A tryptophan on a helix, a turn away from a phenylalanine, marks this site on a type IV Mrr restriction endonuclease domain-containing protein from Hyphomicrobiales. The binder is an antibody Fv. All structures and binding effects here are model predictions, and experiments might show otherwise.

Target sequence: MPQEVVRRWGLDARASFRLIGEQIDGSFEHRGTVYLIEAKWTNARTDAASLRSFQEKAGDGFEGTRGLFVSYSGFTVEGLHAFNAKRVILMDGMDVFHALWRRISLDEVIAAKFRRGTEERRPLIQVSELFPQ

Starting Fv: VH: QVQLVQSGAEVKKPGESLKISCKGSGYTFTDYYMGWVRQKPGKGLEWVGIIDPRNSEARYSPSFQGLVTFSADKSSSTAYLQWSSLQASDTAIYYCARFRESGGIFILDVWGQGTTVTVSS VL: QSVLTQPPSASGTPGQRVTISCSGGSSNLEHLDINWYQQLPATAPKLLIYNNNERSSGVSDRFSGSKSGTSASLAISGLQSVDEADYFCAAFDLFKIRVLFGGGTKLTVL

This is the structural model for those sequences.
């Protein structure tokens, strides 16, 4: 449901994006920082090769460009273990579910994940931990 | 062992209220959402909705919005489904089922035995 | 919303392989992970298959799931009389926070 991600998070109003099947590629601005976004809405976990490719794209942008990678089915253990980018934050389907359930905006999720995830080197620190009930 | 044990069968008349229960055991009750599923006689499964047992916040399927109320008592590890005014069309088996939302997987992994509700005049 | 469509019935004889289909119309299943539930006569449903093709704990390897394009399938090999049940495909609609159920397929072992 990549189109619903775009609508629910207001990316159509503040972002440049391209839909390619079950994937969103694009960019948006958040608190003065440009983010590259890739969102995969497939039944496959995102592997290390996909994450490295996204890291390279984020690294090739303007200085200070960051990345948001959303994978509905999550990430392989090898992908997460090998992942070392400090400018990329990750979301999985569980994160999306909890944000929708708790009515937490994308802006709030990004801020919390970036602060805690970067400081603790945990790019997939979950929404459920960041916003305990 | 993880179990969901539901209250016994109910026979009611139209307009009466009813509250049925689903008690969880063998796991931490507040770690999982609880789903409710209806099955009318001879029919398939219908989604009723889901409750967060920590604070009783719920989401209902549109066809049930305003017709039923979910609640939960975390001290007794029990979820409830209730009607303020039963209709004959509410005659069905009602299941509770534990909702798992981990690892990018969203499933109903453990089911109660069901509570048969019969509403007739 | 799109309804998951299943044939109302299926049948086979012991030892055969039977498949039960689940269709979401022209394109819906591309974005959905399909789960399968077994409901034996007069019992609660039980999870068989999740994430399209993964067996739940304790489920025989005679049961398998697959998804291709707009359709998903449950296959039962080496059919046994104890497999006689209703089978439901299901999916989770993340943005509406609801479970979608197929209409169910009654499997008869002849």
């Amino acid at each position: 449901m990549p189109q619903e991600v775009v609508r629910r998070w207001g990316l159509d109003a503040r972002a440049s994006f391209r839909l390619i099947g079950e994937q969103i590629d694009g960019s948006f601005e958040h608190r003065g920082t440009v983010y590259l976004i890739e969102a995969k809405w497939t039944n496959a976990r995102t592997d290390a090769a996909s994450l490295r490719s996204f890291q390279e794209k984020a690294g090739d942008g303007f200085e200070g460009t960051r990345g948001l990678f959303v994978s509905y089915s999550g990430f392989t253990v090898e992908g997460l273990h090998a992942f070392n980018a400090k400018r990329v934050i990750l979301m999985d389907g569980m994160d999306v579910f909890h944000a929708l359930w708790r009515r937490i905006s994308l802006d709030e999720v990004i801020a919390a994940k970036f602060r805690r995830g970067t400081e603790e080197r945990r790019p997939l620190i979950q929404v459920s931990e960041l916003f305990p009930q | 062992q993880v179990q969901l044990v539901q209250s016994g069968a109910e026979v009611k008349k139209p307009g009466e209220s009813l509250k049925i229960s689903c008690k969880g055991s063998g796991y931490t009750f507040t770690d999982y959402y609880m789903g409710w599923v209806r099955q009318k006689p001879g029919k398939g499964l219908e989604w009723v909705g889901i409750i967060d047992p920590r604070n009783s916040e719920a989401r209902y399927s549109p066809s049930f919005q305003g017709l039923v109320t979910f609640s939960a008592d975390k001290s007794s590890s029990t979820a409830y489904l209730q009607w303020s005014s039963l209709q004959a069309s509410d005659t069905a088996i009602y299941y509770c089922a534990r909702f798992r939302e981990s690892g990018g997987i969203f499933i109903l992994d453990v089911w109660g035995q069901g509570t048969t509700v019969t509403v007739s005049s | 919303q799109s309804v998951l469509t299943q044939p109302p019935s299926a049948s086979g004889t012991p030892g055969q392989r039977v498949t039960i289909s689940c269709s979401g119309g022209s394109s819906n299943l591309e974005h959905l992970d399909i789960n399968w539930y077994q409901q034996l006569p007069a019992t609660a449903p039980k999870l068989l298959i999740y994430n399209n093709n993964e067996r739940s704990s304790g489920v025989s390897d005679r049961f398998s799931g697959s998804k291709s394009g707009t359709s998903a399938s449950l296959a039962i090999s080496g059919l046994q009389s104890v497999d006689e049940a209703d089978y439901f495909c299901a999916a989770f609609d993340l943005f509406k926070i609801r479970v979608l159920f197929g209409g169910g397929t009654k499997l008869t072992v002849l």

Numbering is sequential along each chain, and residues without a heavy-chain or light-chain label belong to the target. At the outset, heavy-chain Y33 lies against F97 and W101, while light-chain L94, F95 and I97 cover the adjoining surface. Each round modifies the template, the best design so far.

In round 1, heavy-chain F99→L + G103→R with light-chain N51→Y + L94→N likely disfavors complex formation strongly. No reliable pose emerges. In the template, heavy-chain F99 and light-chain L94 both touch F97, so shrinking one and making the other polar may remove hydrophobic cover.

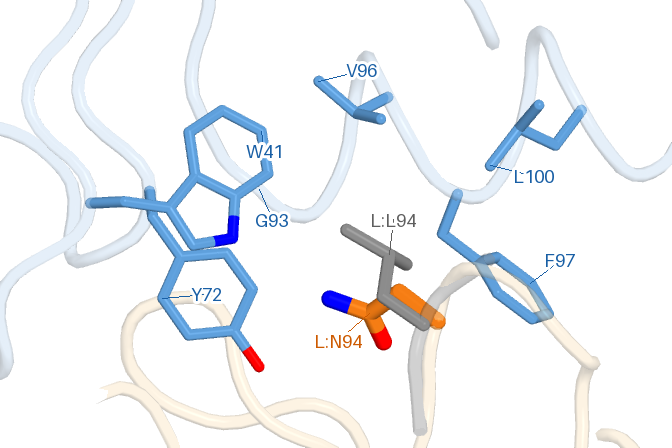
Light-chain L94→N overlaid on the template pose, with the old side chain gray, the new one orange, and target residues including Y72, V96 and F97 blue. The close-ups each come from a single predicted structure, whose polar contacts are dashed; the text follows the consensus of the predictions, so the two can differ.

For round 2, calculations indicate that heavy-chain Y33→K + I51→V with light-chain F92→V + I97→R greatly disfavors association. The variant cannot be placed with confidence. Positive charges replace side chains that rested on W101, and burying them could be costly.

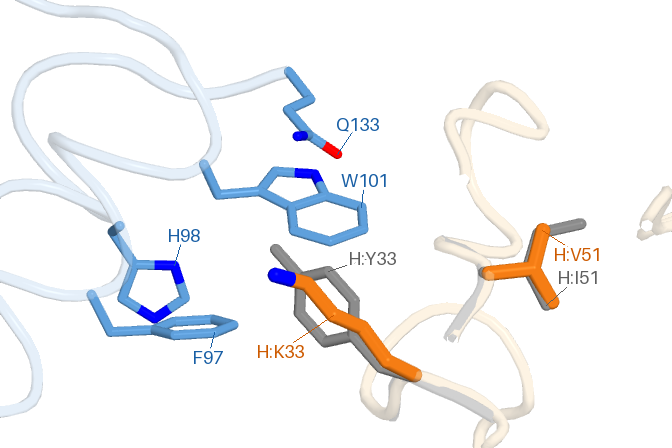
Heavy-chain Y33→K + I51→V overlaid on the template pose, near F97 and W101.

In round 3, the predicted effect of heavy-chain Y33→R with light-chain F95→L + K96→R is about neutral, and the template stays. Heavy-chain R33 still meets F97 and W101, perhaps because its flat guanidinium can substitute for a ring. Light-chain L95 gives up W41, V96 and L100 but keeps its backbone hydrogen bond to R8.

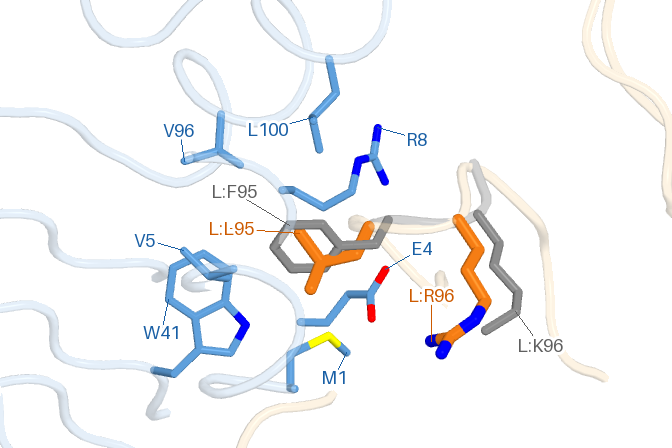
Light-chain F95→L + K96→R beside M1, E4, V5 and R8.

Round 4, heavy-chain Y33→Q + F99→Y with light-chain F95→M, is computed to be highly unfavorable for binding. The new contacts are uncertain, but removing aromatic rings from both chains at once may leave too little nonpolar packing.

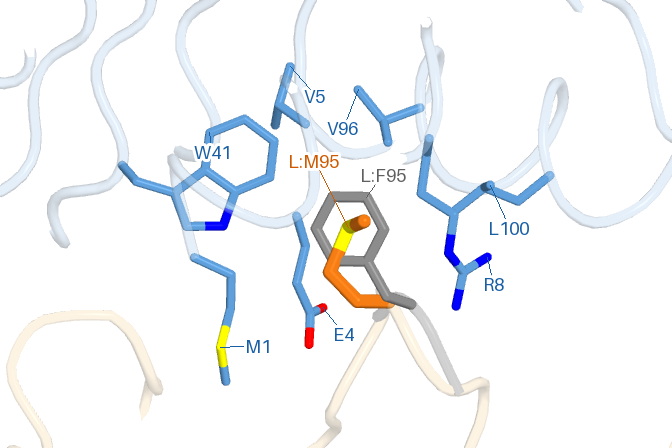
Light-chain F95→M overlaid on the template pose, near V5, W41 and L100.

The round 5 variant, heavy-chain R59→W + E101→N with light-chain L94→M, should bind far less tightly than the template. It has no dependable pose. Heavy-chain R59 had donated a hydrogen bond to the W101 backbone, one possible loss alongside disturbed packing on F97.

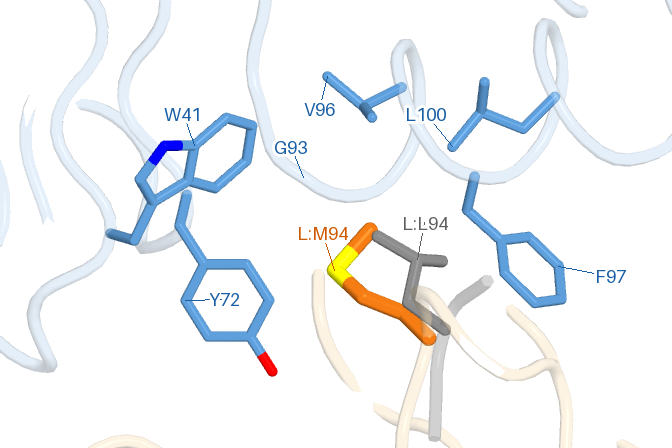
Light-chain L94→M with Y72, V96 and F97.

In round 6, the modelled interaction of heavy-chain Y33→V with light-chain L32→Y loses much of the template's strength, and its geometry is unresolved. Valine may be too short to span F97 and W101, or the new tyrosine may crowd a position that only grazed M1.

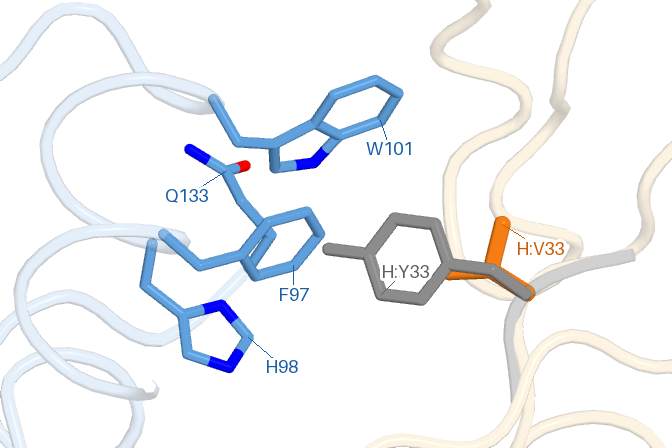
Heavy-chain Y33→V with F97, H98 and W101.

In round 7, heavy-chain D52→T + R54→Y with light-chain F95→Y likely hinders complex formation severely. No trustworthy pose is available. Both original heavy-chain residues hydrogen-bonded to Q133, and the added light-chain hydroxyl would enter largely nonpolar surroundings, so either region could be responsible.

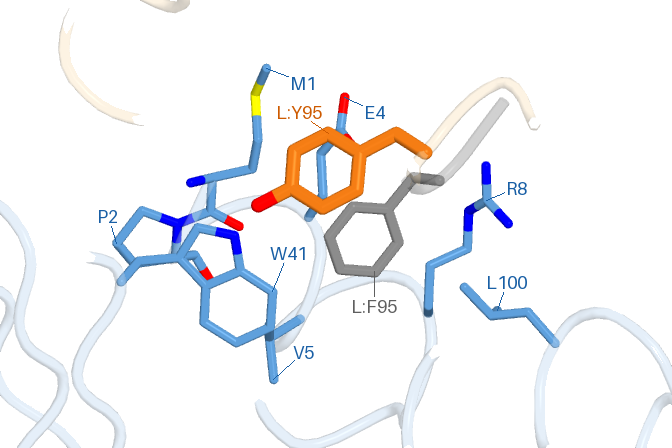
Light-chain F95→Y overlaid on the template pose, near V5, R8 and W41.

For round 8, calculations indicate that heavy-chain S102→R + F106→V with light-chain D33→S + F92→Y strongly disfavors binding. Its placement is uncertain. The replaced phenylalanines both touched F97, suggesting that packing there suffers.

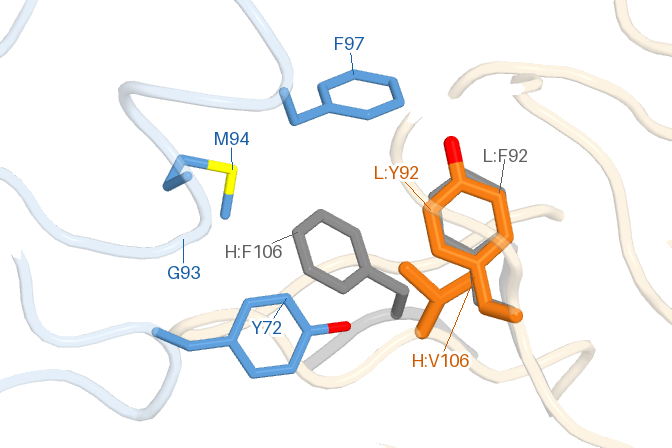
Heavy-chain F106→V and light-chain F92→Y with Y72, M94 and F97.

In round 9, the predicted effect of heavy-chain G104→V with light-chain F95→V is an improvement, and both replacements enter the template. Where glycine only brushed Y72, heavy-chain V104 rests on G93 and M94. Light-chain V95 covers less than phenylalanine but retains the backbone bond to R8. Heavy-chain E101 and F106 also reach M94, so burying that methionine plausibly contributes.

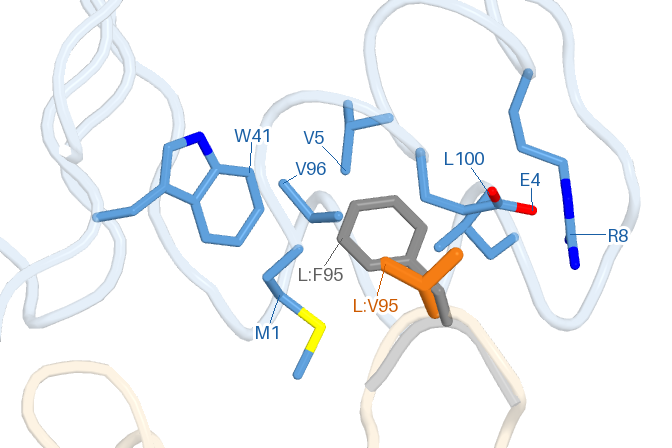
Light-chain F95→V beside M1, E4 and R8.

Round 10, heavy-chain Y33→F + N55→D with light-chain D33→K, is computed to be favorable for binding and becomes the template. Heavy-chain F33 holds F97 and W101 without a hydroxyl, and heavy-chain D55 gains a hydrogen bond to Q133. Light-chain K33 extends along Y72 to bond with S73, while light-chain N52 takes over the aspartate's link to N43. The wider polar network may explain the gain.

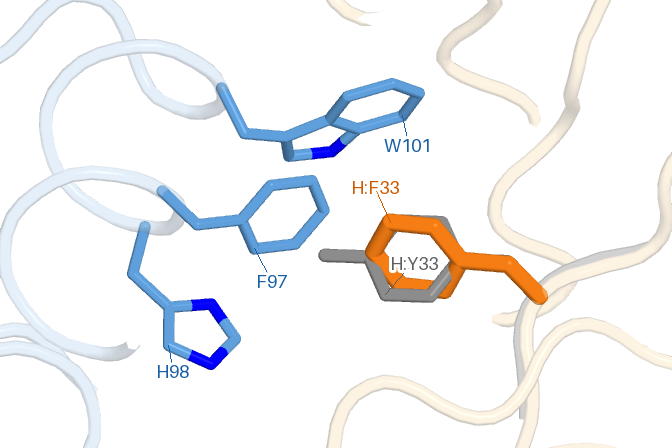
Heavy-chain Y33→F with F97, H98 and W101.

The round 11 variant, heavy-chain D52→Y + R54→S, should bind about as well as the template, and is not kept. Tyrosine maintains contact with W101 but forfeits the hydrogen bond to Q133, which the serine, like the arginine before it, hardly reaches. A new bond from heavy-chain D55 to W101 may compensate.

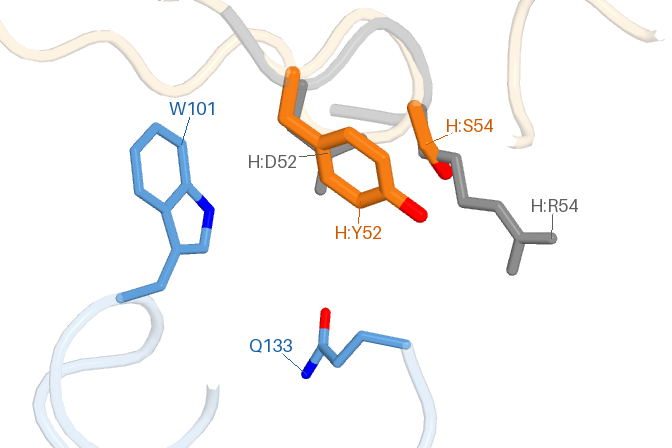
Heavy-chain D52→Y + R54→S beside W101 and Q133.

In round 12, the modelled interaction of heavy-chain E57→T + E101→P with light-chain L94→M + I97→V weakens greatly. Threonine cannot keep the salt bridge to R103, proline leaves M94, and valine falls short of L100, although methionine now reaches it. Light-chain hydrogen bonds to N43 also disappear, so the damage may be cumulative.

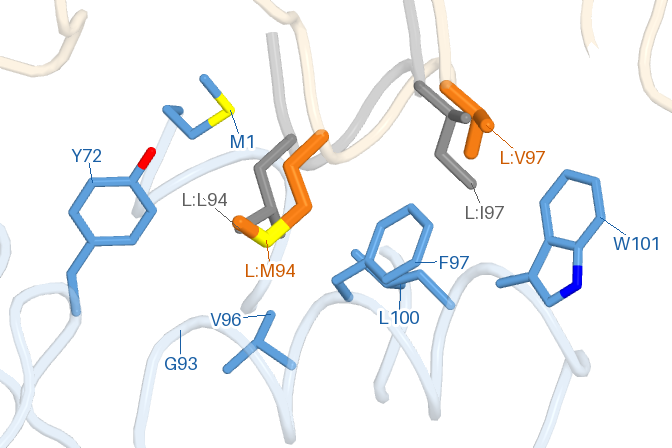
Light-chain L94→M + I97→V with F97, L100 and W101.

In round 13, heavy-chain I50→S + D52→L + F99→H with light-chain K33→R likely disfavors complex formation. Serine loses isoleucine's contact with W101, leucine cannot hydrogen-bond to Q133, and histidine finds no stable partner. Arginine trades Y72 for N43 while keeping S73, apparently too little to offset those losses.

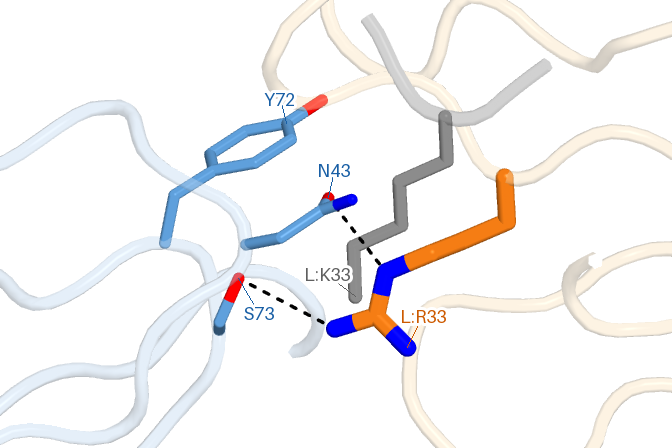
Light-chain K33→R with N43, Y72 and S73.

For round 14, calculations indicate that heavy-chain R59→N + S102→R with light-chain L32→E + F92→Y strongly disfavors association. The shorter asparagine misses the W101 backbone, and the tyrosine leaves F97. Light-chain E32 loses the backbone bond to N43 and sits near E4, where like charges probably repel.

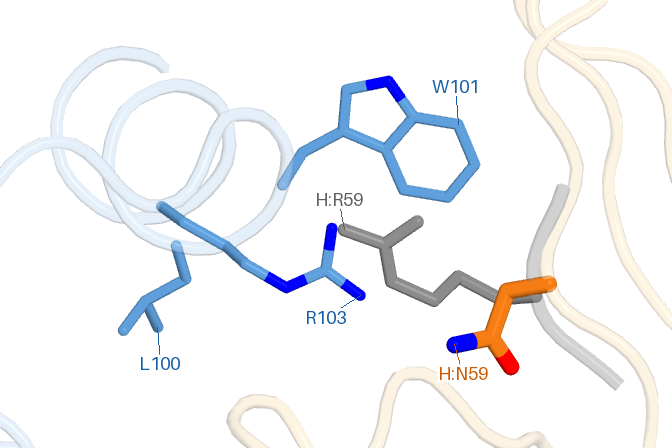
Heavy-chain R59→N with L100, W101 and R103.

In round 15, the predicted effect of heavy-chain D52→Y + E57→D + A58→T + F106→L is an improvement, and the set is carried forward. Heavy-chain Y52 lies against W101 and Q133, heavy-chain D57 preserves the R103 salt bridge, and heavy-chain L106 releases Y72 but retains M94 and F97. Hydrogen bonds form elsewhere to W101, H98 and the L100 backbone. Since the same tyrosine appeared in a neutral round, the benefit may depend on the combination.

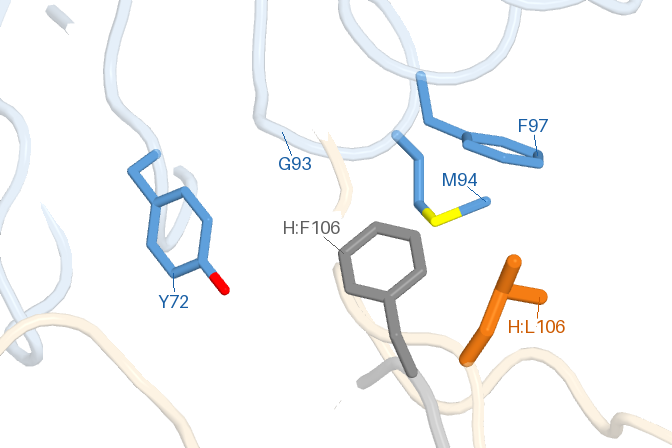
Heavy-chain F106→L with Y72, M94 and F97.

The round 16 variant, heavy-chain L106→I with light-chain E30→T + L32→T + V95→I, should bind less tightly than the template. Both isoleucines keep their predecessors' partners, but light-chain T32 loses the backbone bond to N43. Heavy-chain contacts with Q133 and the salt bridge from light-chain K96 to E4 also lapse, suggesting a shift in how the Fv sits.

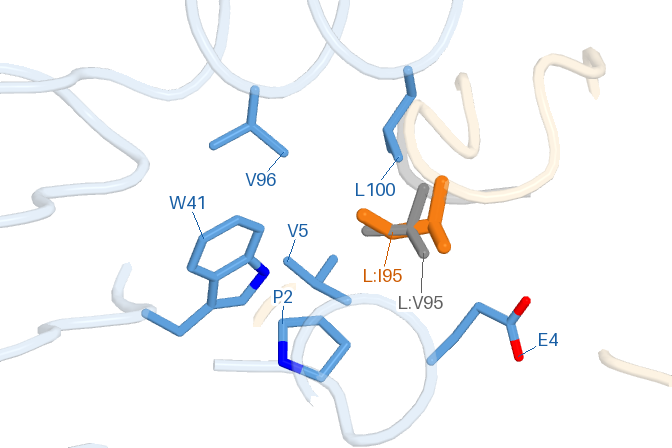
Light-chain V95→I beside P2, E4 and V5.

The best design is therefore that of round 15, predicted to bind far better than the start. It carries heavy-chain Y33→F + D52→Y + N55→D + E57→D + A58→T + G104→V + F106→L and light-chain D33→K + F95→V.

Final Fv: VH: QVQLVQSGAEVKKPGESLKISCKGSGYTFTDYFMGWVRQKPGKGLEWVGIIYPRDSDTRYSPSFQGLVTFSADKSSSTAYLQWSSLQASDTAIYYCARFRESGVILILDVWGQGTTVTVSS VL: QSVLTQPPSASGTPGQRVTISCSGGSSNLEHLKINWYQQLPATAPKLLIYNNNERSSGVSDRFSGSKSGTSASLAISGLQSVDEADYFCAAFDLVKIRVLFGGGTKLTVL

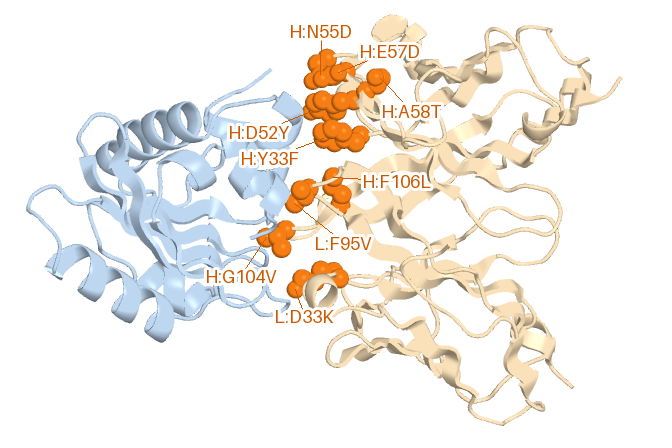
The whole final complex, with the target pale blue, the binder pale orange, and side chains that differ from the start as orange spheres.

The predictions favor a hydrophobic enclosure around F97 and W101, with rings at heavy-chain F33 and Y52 and light-chain F92, and aliphatic side chains at heavy-chain I50 and L106 and light-chain L94 and I97. Valine suits heavy-chain position 104 and suffices at light-chain position 95. Around this core they favor polar partners: an acid at heavy-chain position 57 for R103, heavy-chain D55 for W101 and Q133, the long donor of heavy-chain R59 for the helix backbone, and light-chain K33 with its neighboring backbone for S73 and N43.

Because replacements always came in groups, individual preferences remain inferences. With that caution, the predictions argue against small or polar substitutes for light-chain L94 and I97, tyrosine at light-chain position 92, an acid near E4, and changes that sacrifice the bonds to R103 or the W101 backbone.